The site on this target, the mannose-specific EIIAB component of a clostridial phosphotransferase system (possibly just one domain of it), posed a problem of mixed chemistry. One helix exposed greasy side chains among charged ones, and a nearby loop offered an arginine and a histidine. A partner had to cover the nonpolar surface without stranding those polar groups away from water.

Target sequence: MLKIVRLDDRLVHGQLINNWCTYEDVTEIIVVNKEVAENDIRKTFIELSVPEDIKIIFCDTLKALELYEEECEYEDVIMVFGNPFEVLEFIEGGVKIKSLNLGGMSFKKDKEKINTNLYLDDKEIEALKKIADSGVEIEIRILPTDKKTEFFNTLKARRR

Starting design, a helical minibinder of 73 residues: MTKREKEIKELMKKYVKEFYKENGFEKSDVPKVLRYVMKQLREEHNFYFDDDEFDMLEDLMAEVFEELEKEEQ

Here is the predicted structure of the unmutated complex.
Amino acid sequence: MLKIVRLDDRLVHGQLINNWCTYEDVTEIIVVNKEVAENDIRKTFIELSVPEDIKIIFCDTLKALELYEEECEYEDVIMVFGNPFEVLEFIEGGVKIKSLNLGGMSFKKDKEKINTNLYLDDKEIEALKKIADSGVEIEIRILPTDKKTEFFNTLKARRR
Amino acid sequence: MTKREKEIKELMKKYVKEFYKENGFEKSDVPKVLRYVMKQLREEHNFYFDDDEFDMLEDLMAEVFEELEKEEQ
């Protein structure tokens, strides 16, 4: 079952993702990021940050659509994306998800601060709006036990 | 670069060289070399890393591979 779809531009933080895997009883992590899928150093450090009994797969968005059909029948899965554009591509590929967890988007110059862990530009916010318009809840939590807040309500409050 | 980062990088370079000396040079073995290096840092030097440090470790390791590749040319 696809348990969680998470957006985090650092992809996998060992302690954070381990908390999510434990809380949701997850057995598999799918890291959807083309650049990382082609980077052996980065893949290896990500693998070192997760428990050895958790299966981990690295892929691009097209492969993620195949793995959704192949893996989620047999495994309880977290998919982690590094940017909202790949999430949008995944959803436009025909996968229906209920919720997107916003985990973190790092500080960069010219990005709008939404909160301490979320910095987004206008294009990223536009992508999140398209994702939400398809019926997906956009929720903010770092840890699974944190109180859920809705992204667009947070954005409106921040911009006042 | 901090003193801690310099020490880690020097040890990384040492253990990459040891791995290649013992196992032959195979550039496609990056995962095996990395696992060996990280094991040595933990077991022989008591280095334990927080999640916040993994980006730094990735950068240091990439520098080590680049420097060793240049030394071979």

All structures and binding effects described here were computed, and none was measured. Mutations always refer to the binder, and each variant was built on and compared with the incumbent, the best design up to that point.

## Variant 1: positions 35 and 54

This variant combined Arg35→Leu and Phe54→Tyr. Arg35, on the binder's second helix, formed a salt bridge with target Glu47 and lay against Leu48; Phe54, on the third helix, rested on target Ser49. With both mutations in place, the binder was predicted to bind worse, and the starting design stayed. No reliable pose emerged. Leucine could not have kept the salt bridge, though the added tyrosine hydroxyl may also have cost something.

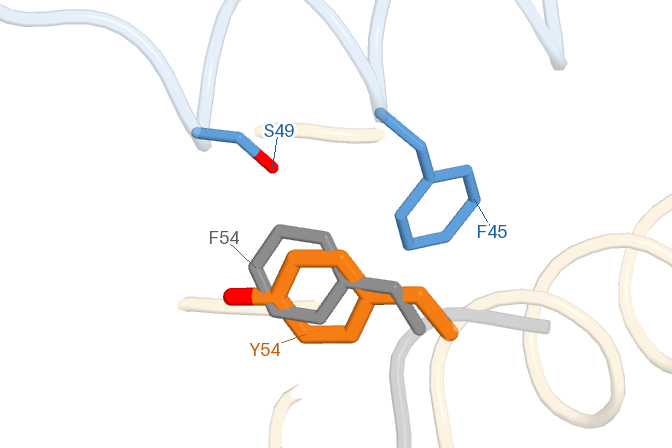
Phe54→Tyr beside target Phe45 and Ser49, with the old side chain gray, the new one orange and target residues blue. Each close-up shows one of several predicted models, with close polar atoms joined by dashes; the description keeps to bonds found in a majority of the models.

## Variant 2: positions 31 and 51

Pro31→Val changed a second-helix residue that grazed target Thr44. Asp51→Gln changed a third-helix residue that sat against target Gly14 and hydrogen-bonded to the backbone of Gln15. The variant's predicted affinity fell steeply, and it could not be placed with confidence. A neutral amide may have been a poorer backbone partner than a carboxylate, or the proline may have helped shape its helix.

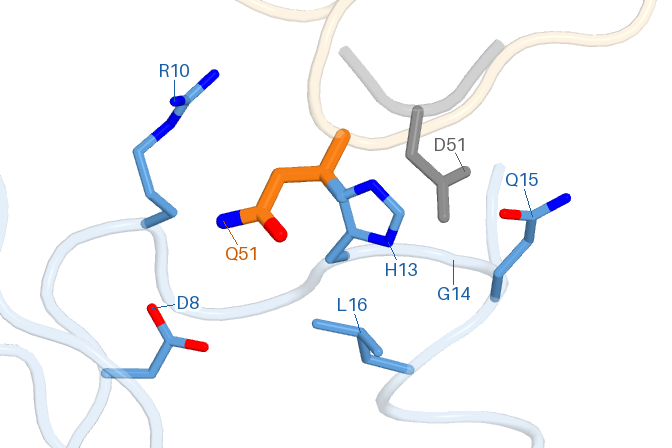
Asp51→Gln near target Arg10, His13, Gly14 and Gln15.

## Variant 3: positions 55 and 58

Asp55→Glu and Glu58→Pro both fell on the third helix. Asp55 only brushed target Arg10, while Glu58 lay against target Arg42 and Phe45 and formed a salt bridge with Arg42. After these mutations the predicted affinity was higher, and the variant became the incumbent.

Glu55 now leaned on Arg10 and paired with its charge. Pro58 gave up the Arg42 salt bridge but still touched Arg42 and Phe45. Binder Phe54 gained contact with Phe45, while Asp51 eased off target Gly14. Glutamate's extra reach plausibly helped, as might a small nonpolar ring beside Phe45, although proline usually strains a helix. Neither could be credited alone.

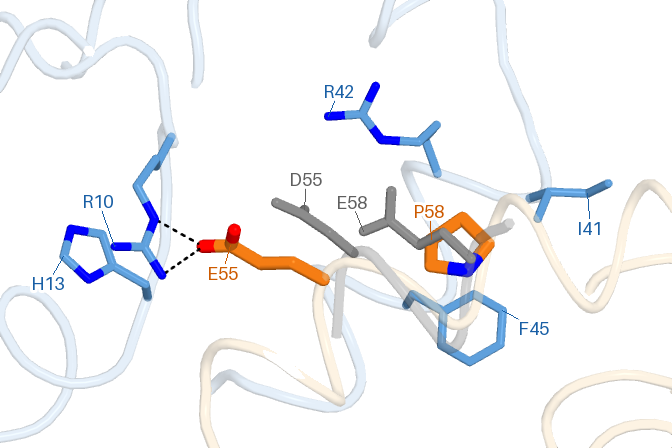
Glu58→Pro and Asp55→Glu with target Arg10, Arg42 and Phe45.

## Variant 4: positions 38 and 58

Met38→Ala shortened a second-helix side chain that covered target Phe45 and Leu48, and Pro58→Glu restored the original residue opposite Arg42 and Phe45. With this pair, the binder was expected to bind far worse, and its pose was uncertain. Since the starting design had accommodated Glu58, I suspected the gap left by methionine, though the reversion may have contributed.

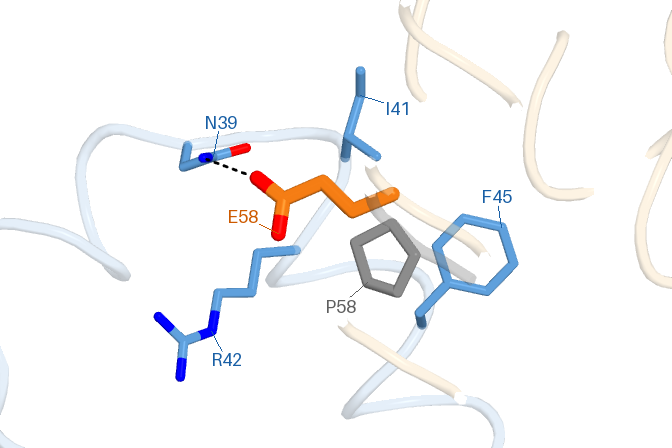
Pro58→Glu near target Ile41, Arg42 and Phe45.

## Variant 5: positions 35 and 57

Arg35→Met replaced the partner of target Glu47 and Leu48, and Leu57→Val altered a third-helix residue resting on target Phe45. The variant's computed affinity dropped sharply, with no dependable pose to inspect. Methionine offered much of arginine's length without its charge, while valine was shorter than leucine and less suited to a helix. Either could have accounted for the loss.

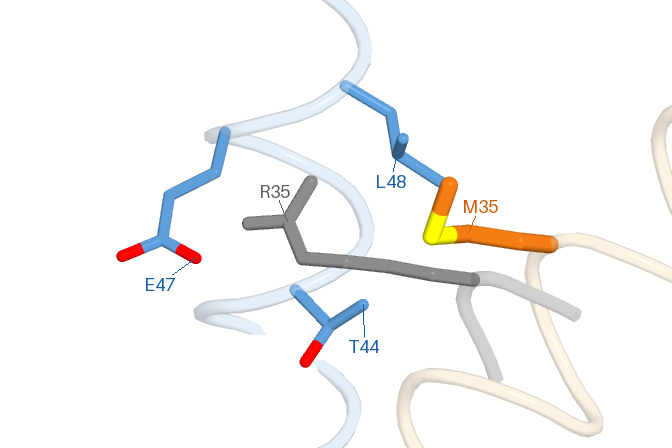
Arg35→Met beside target Thr44, Glu47 and Leu48.

## Variant 6: positions 31 and 57

Pro31→Gly and Leu57→Ala trimmed the residues that skimmed target Thr44 and pressed against Phe45, respectively. Afterwards the predicted affinity was lower. Gly31 still skimmed Thr44 and Ala57 still reached Phe45, but a salt bridge between binder Asp52 and target Arg10 disappeared. Thinner cover over the ring or a looser backbone might have been responsible; the contacts did not explain the distant change.

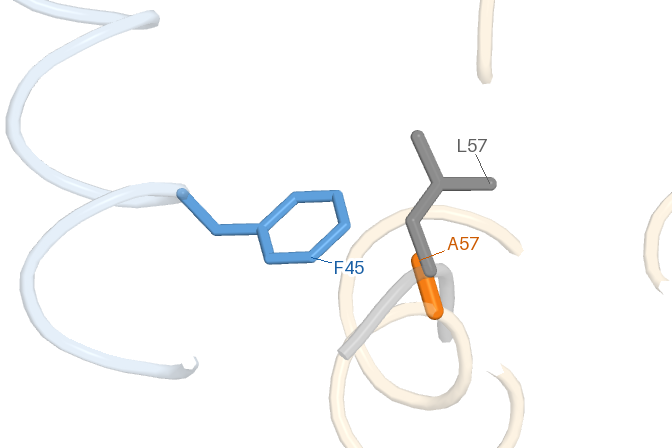
Leu57→Ala opposite target Phe45.

## Variant 7: positions 35 and 57

Arg35→Lys kept a positive charge where arginine had engaged target Glu47 and Leu48, and Leu57→Tyr enlarged a neighbor of target Phe45. So modified, the binder was predicted to bind less well. Tyr57 maintained contact with Phe45, but Lys35 settled against target Thr44 and lost both former partners. Charge alone apparently did not reproduce the reach and geometry of arginine, although tyrosine's bulk may have shared the blame.

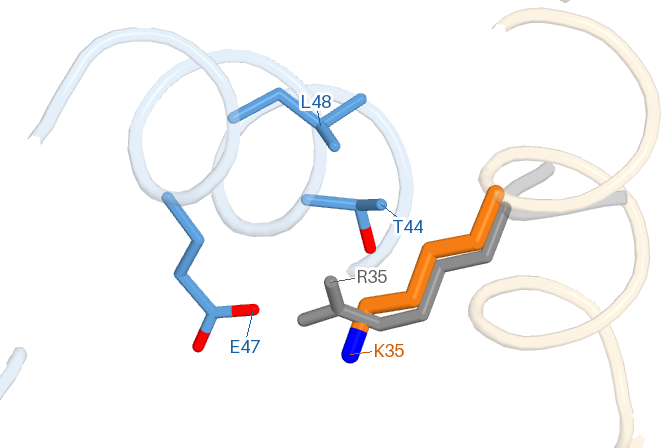
Arg35→Lys with target Thr44, Glu47 and Leu48.

## Variant 8: positions 57 and 62

Leu57→Glu put an acid where leucine had met target Phe45, and Ala62→Gly removed a third-helix methyl group at the fringe of target Ile41. The variant's modelled affinity decreased greatly, and no convincing complex formed. Burying a carboxylate against a phenyl ring would have been costly, and glycine could also have weakened the helix.

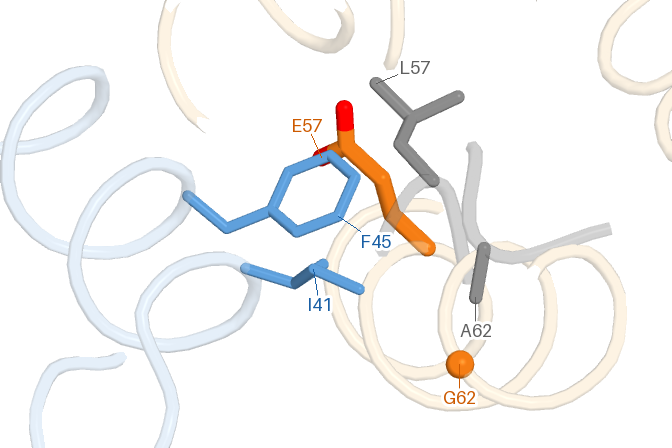
Leu57→Glu and Ala62→Gly opposite target Ile41 and Phe45.

## Variant 9: positions 31 and 34

Pro31→Lys came with Leu34→Tyr. The proline had only glanced off target Thr44, whereas Leu34, on the second helix, nestled among target Ile41, Thr44 and Phe45. After the exchange, predicted affinity was much lower and the binding mode unresolved. Tyrosine was probably too large for so central a position, though the lysine's effect could not be separated out.

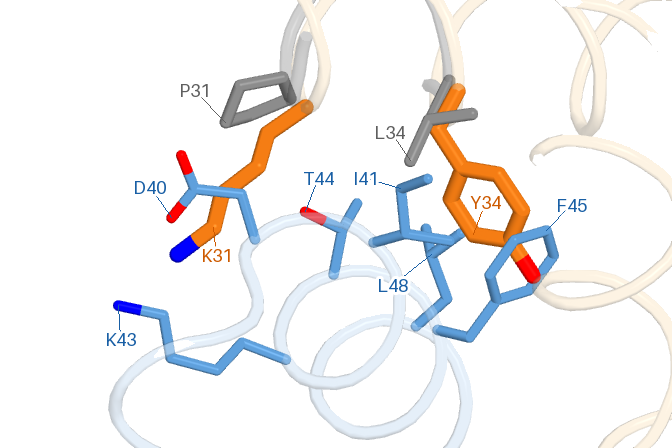
Leu34→Tyr and Pro31→Lys, laid onto the earlier design's pose, near target Ile41, Thr44 and Phe45.

## Variant 10: positions 35 and 51

Arg35→Leu was paired with Asp51→Gly. Arg35 still engaged target Glu47 and Leu48, while Asp51 in this incumbent lay only loosely against target His13, Gly14 and Gln15. With both charges removed, the binder was expected to bind much worse, and it found no trustworthy pose. Leu35 had now featured in two losses, which cast suspicion on the missing salt bridge, but glycine might also have unsettled the third helix.

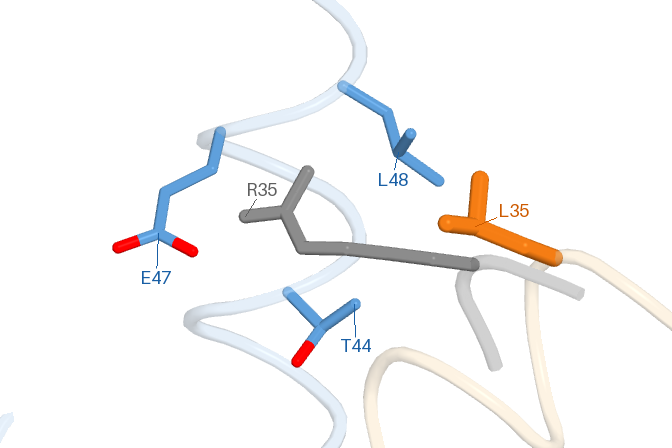
Arg35→Leu near target Thr44, Glu47 and Leu48.

## Variant 11: positions 61 and 62

Met61→Phe and Ala62→Ile added bulk to the third helix, where Met61 spanned target Ile41 and Phe45 and Ala62 just reached Ile41. The variant's predicted affinity declined severely. Phe61 held only Phe45, Ile62 came no more firmly against Ile41, and binder Phe65 lost its own contact with Ile41. The stiffer, larger side chains seemed to have propped this end of the helix away from the target.

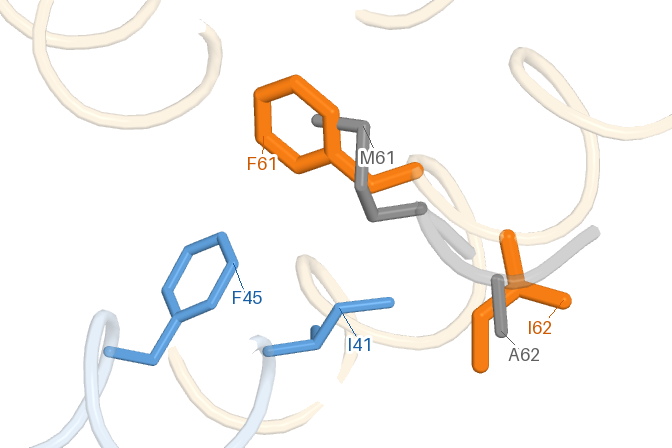
Met61→Phe and Ala62→Ile facing target Ile41 and Phe45.

## Variant 12: positions 35 and 55

Arg35→Ile altered the residue serving target Glu47 and Leu48, and Glu55→Asp shortened the acid that lay along target Arg10 and paired with it. Following these mutations, the computed affinity was lower. Ile35 had no salt bridge and scarcely reached Leu48; Asp55 kept the bridge to Arg10 but lost the close packing. Both positions appeared to benefit from side-chain length, in unknown shares.

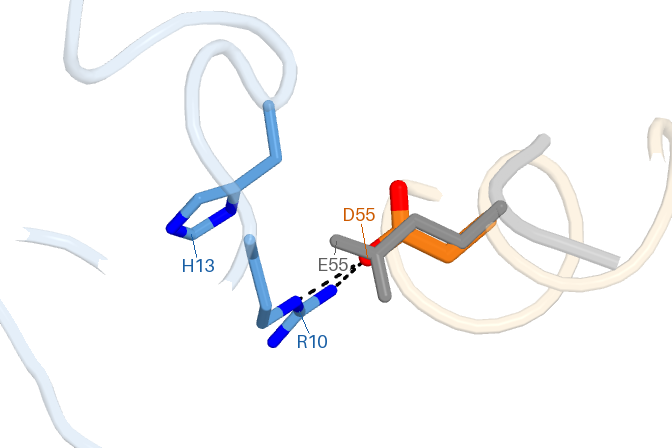
Glu55→Asp beside target Arg10 and His13.

## Variant 13: positions 34 and 65

Leu34→Arg introduced a charge where leucine had fitted among target Ile41, Thr44 and Phe45. Phe65→Leu reduced a third-helix residue covering Ile41. Carrying both, the binder was predicted to bind far worse and had no well-defined pose. A guanidinium in that largely nonpolar setting was the likelier culprit, perhaps compounded by the smaller residue at 65.

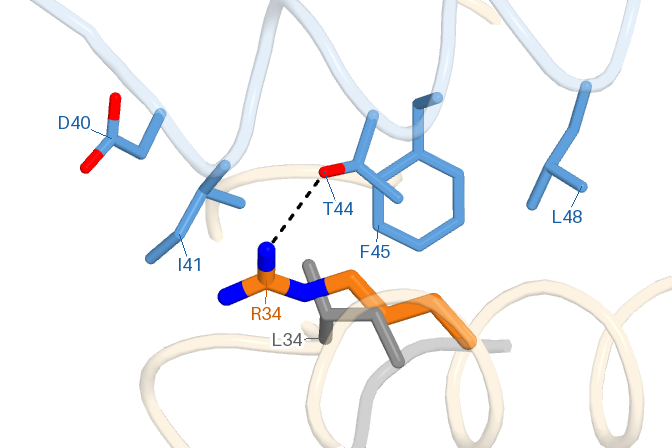
Leu34→Arg among target Ile41, Thr44, Phe45 and Leu48.

## Variant 14: positions 19 and 51

Phe19→Tyr changed a first-helix residue with no persistent target contact, and Asp51→Glu lengthened the acid hovering by target His13, Gly14 and Gln15. The variant's predicted affinity increased, making it the incumbent.

Glu51 formed a salt bridge with target Arg10 and a hydrogen bond to the Gly14 backbone, while binder Glu55 stopped lying closely against Arg10. The new polar contacts offered a plausible explanation. Tyr19 stayed clear of the target, but an effect through the binder's fold could not be excluded.

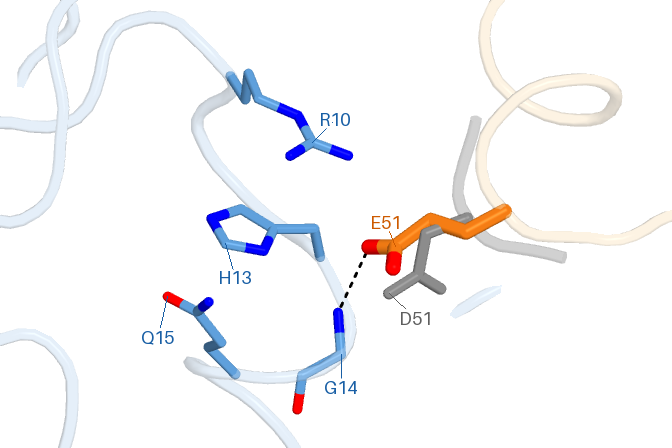
Asp51→Glu with target Arg10, His13, Gly14 and Gln15.

## Variant 15: positions 54 and 57

Phe54→Leu and Leu57→Ser shrank two residues that both bore on target Phe45. After this, the expected affinity was far lower, and the binder could not be positioned reliably. Losing an aromatic ring and trading leucine for a small hydroxyl side chain probably left too little nonpolar surface to cover Phe45.

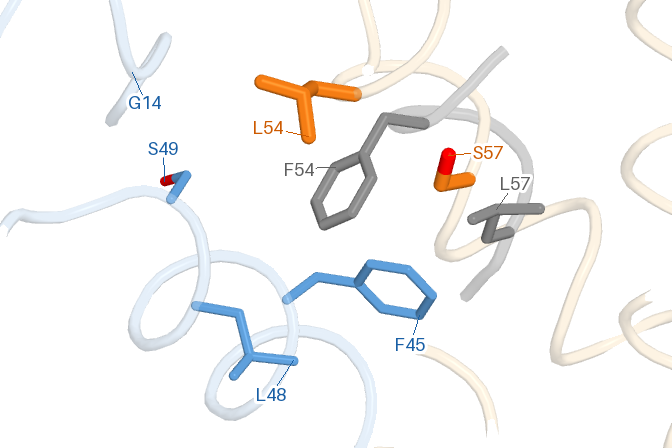
Phe54→Leu and Leu57→Ser near target Phe45, Leu48 and Ser49.

## Variant 16: positions 34 and 51

Leu34→Ile moved a branch point in the residue contacting target Ile41, Thr44 and Phe45. Glu51→Asp shortened the acid bound to target Arg10 and the Gly14 backbone. With these in place, the binder was predicted to bind better and took over as incumbent, retaining Tyr19, Glu55 and Pro58.

Ile34 kept the same neighbors. Asp51 exchanged glutamate's contacts for packing against target His13 and a hydrogen bond to the Gln15 backbone. Binder Phe54 spread onto target Leu48 and Ser49, and Glu55 again lay along Arg10. I inferred a subtle reseating of the interface. Because both swaps at 51 had accompanied gains, neither acid could be called better in itself.

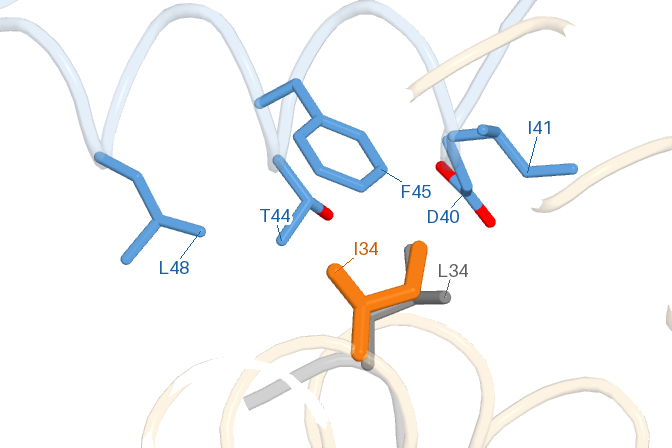
Leu34→Ile among target Ile41, Thr44, Phe45 and Leu48.

## Variant 17: positions 54 and 57

Phe54→Leu replaced the ring now touching target Phe45, Leu48 and Ser49, and Leu57→Lys put a charged residue opposite Phe45. The variant's computed affinity fell a long way. Leu54 retained only a faint touch on Ser49. Lys57 still lay against Phe45, and binder Asp51 gained a hydrogen bond to the target's Gly14 backbone. That bond evidently did not offset the lost aromatic packing, the charge near Phe45, or both.

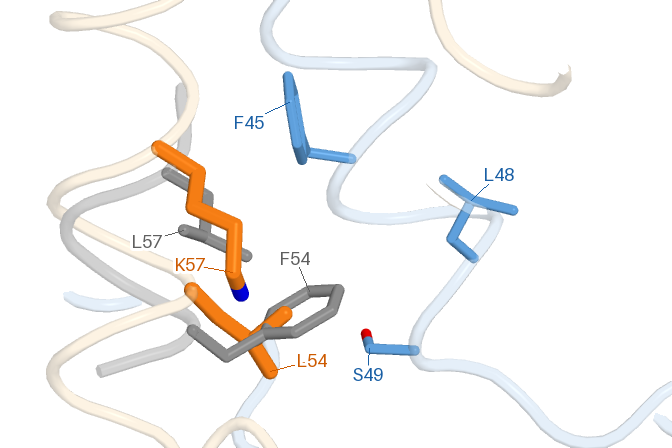
Phe54→Leu and Leu57→Lys facing target Phe45, Leu48 and Ser49.

## Variant 18: positions 57 and 61

Leu57→Gln made a neighbor of target Phe45 polar, while Met61→Leu put a branched side chain where methionine had stretched across Ile41 and Phe45. After these mutations, predicted affinity was much lower, and no credible pose remained. The amide probably suited the ring poorly, and leucine may have lacked methionine's reach and flexibility.

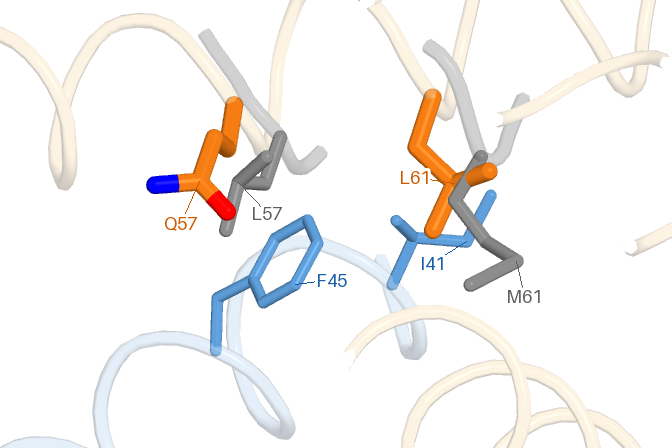
Met61→Leu and Leu57→Gln opposite target Ile41 and Phe45.

## Variant 19: positions 30 and 52

Val30→Ile enlarged a second-helix residue that lightly touched target Asp40 and Ile41. Asp52→Ser neutralized a third-helix residue in slight contact with target Arg10 and His13. With both present, the binder was expected to bind about as well as before, and the incumbent stayed. Ile30 remained marginal, Ser52 made no lasting contact, and binder Phe54 slipped off target Leu48. Both mutated positions seemed peripheral, unless opposing effects had cancelled.

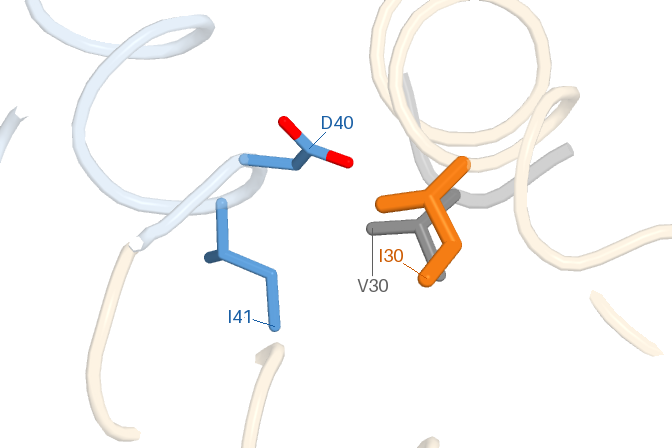
Val30→Ile near target Asp40 and Ile41.

## The resulting design

Variant 16 was the best overall, with a confidently modelled interface and predicted binding far better than the start. It carried Phe19→Tyr, Leu34→Ile, Asp55→Glu and Glu58→Pro, with position 51 back at aspartate.

Final sequence: MTKREKEIKELMKKYVKEYYKENGFEKSDVPKVIRYVMKQLREEHNFYFDDDEFEMLPDLMAEVFEELEKEEQ

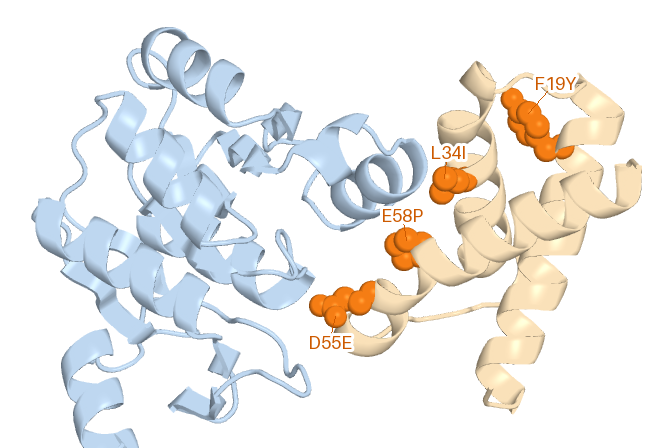
The whole final complex, with the target pale blue, the binder pale orange and side chains that differ from the start as orange spheres.

Since mutations always came in pairs, the preferences at single positions remained inferences. Above all, the predictions favored a close nonpolar fit around target Phe45, supplied by binder Ile34, Met38, Phe54, Leu57, Pro58 and Met61. Ile34, Met61 and Phe65 also covered target Ile41, while Met38 and Phe54 extended to Leu48. The favored side chains were a medium aliphatic at 34, flexible methionines at 38 and 61, phenylalanines at 54 and 65, and leucine at 57, where every replacement accompanied a loss. Proline served at 58 despite forfeiting the salt bridge to target Arg42.

Around that core, the predictions favored arginine at 35 to reach both target Glu47 and Leu48, glutamate at 55 for target Arg10, and an acid at 51 for the backbone around target Gly14 and Gln15. Positions 30 and 52 looked more forgiving. They argued against replacing Arg35, even with lysine, against crowding 34, 61 or 62, and against shrinking the side chains around Phe45 or putting polar and charged groups in their place.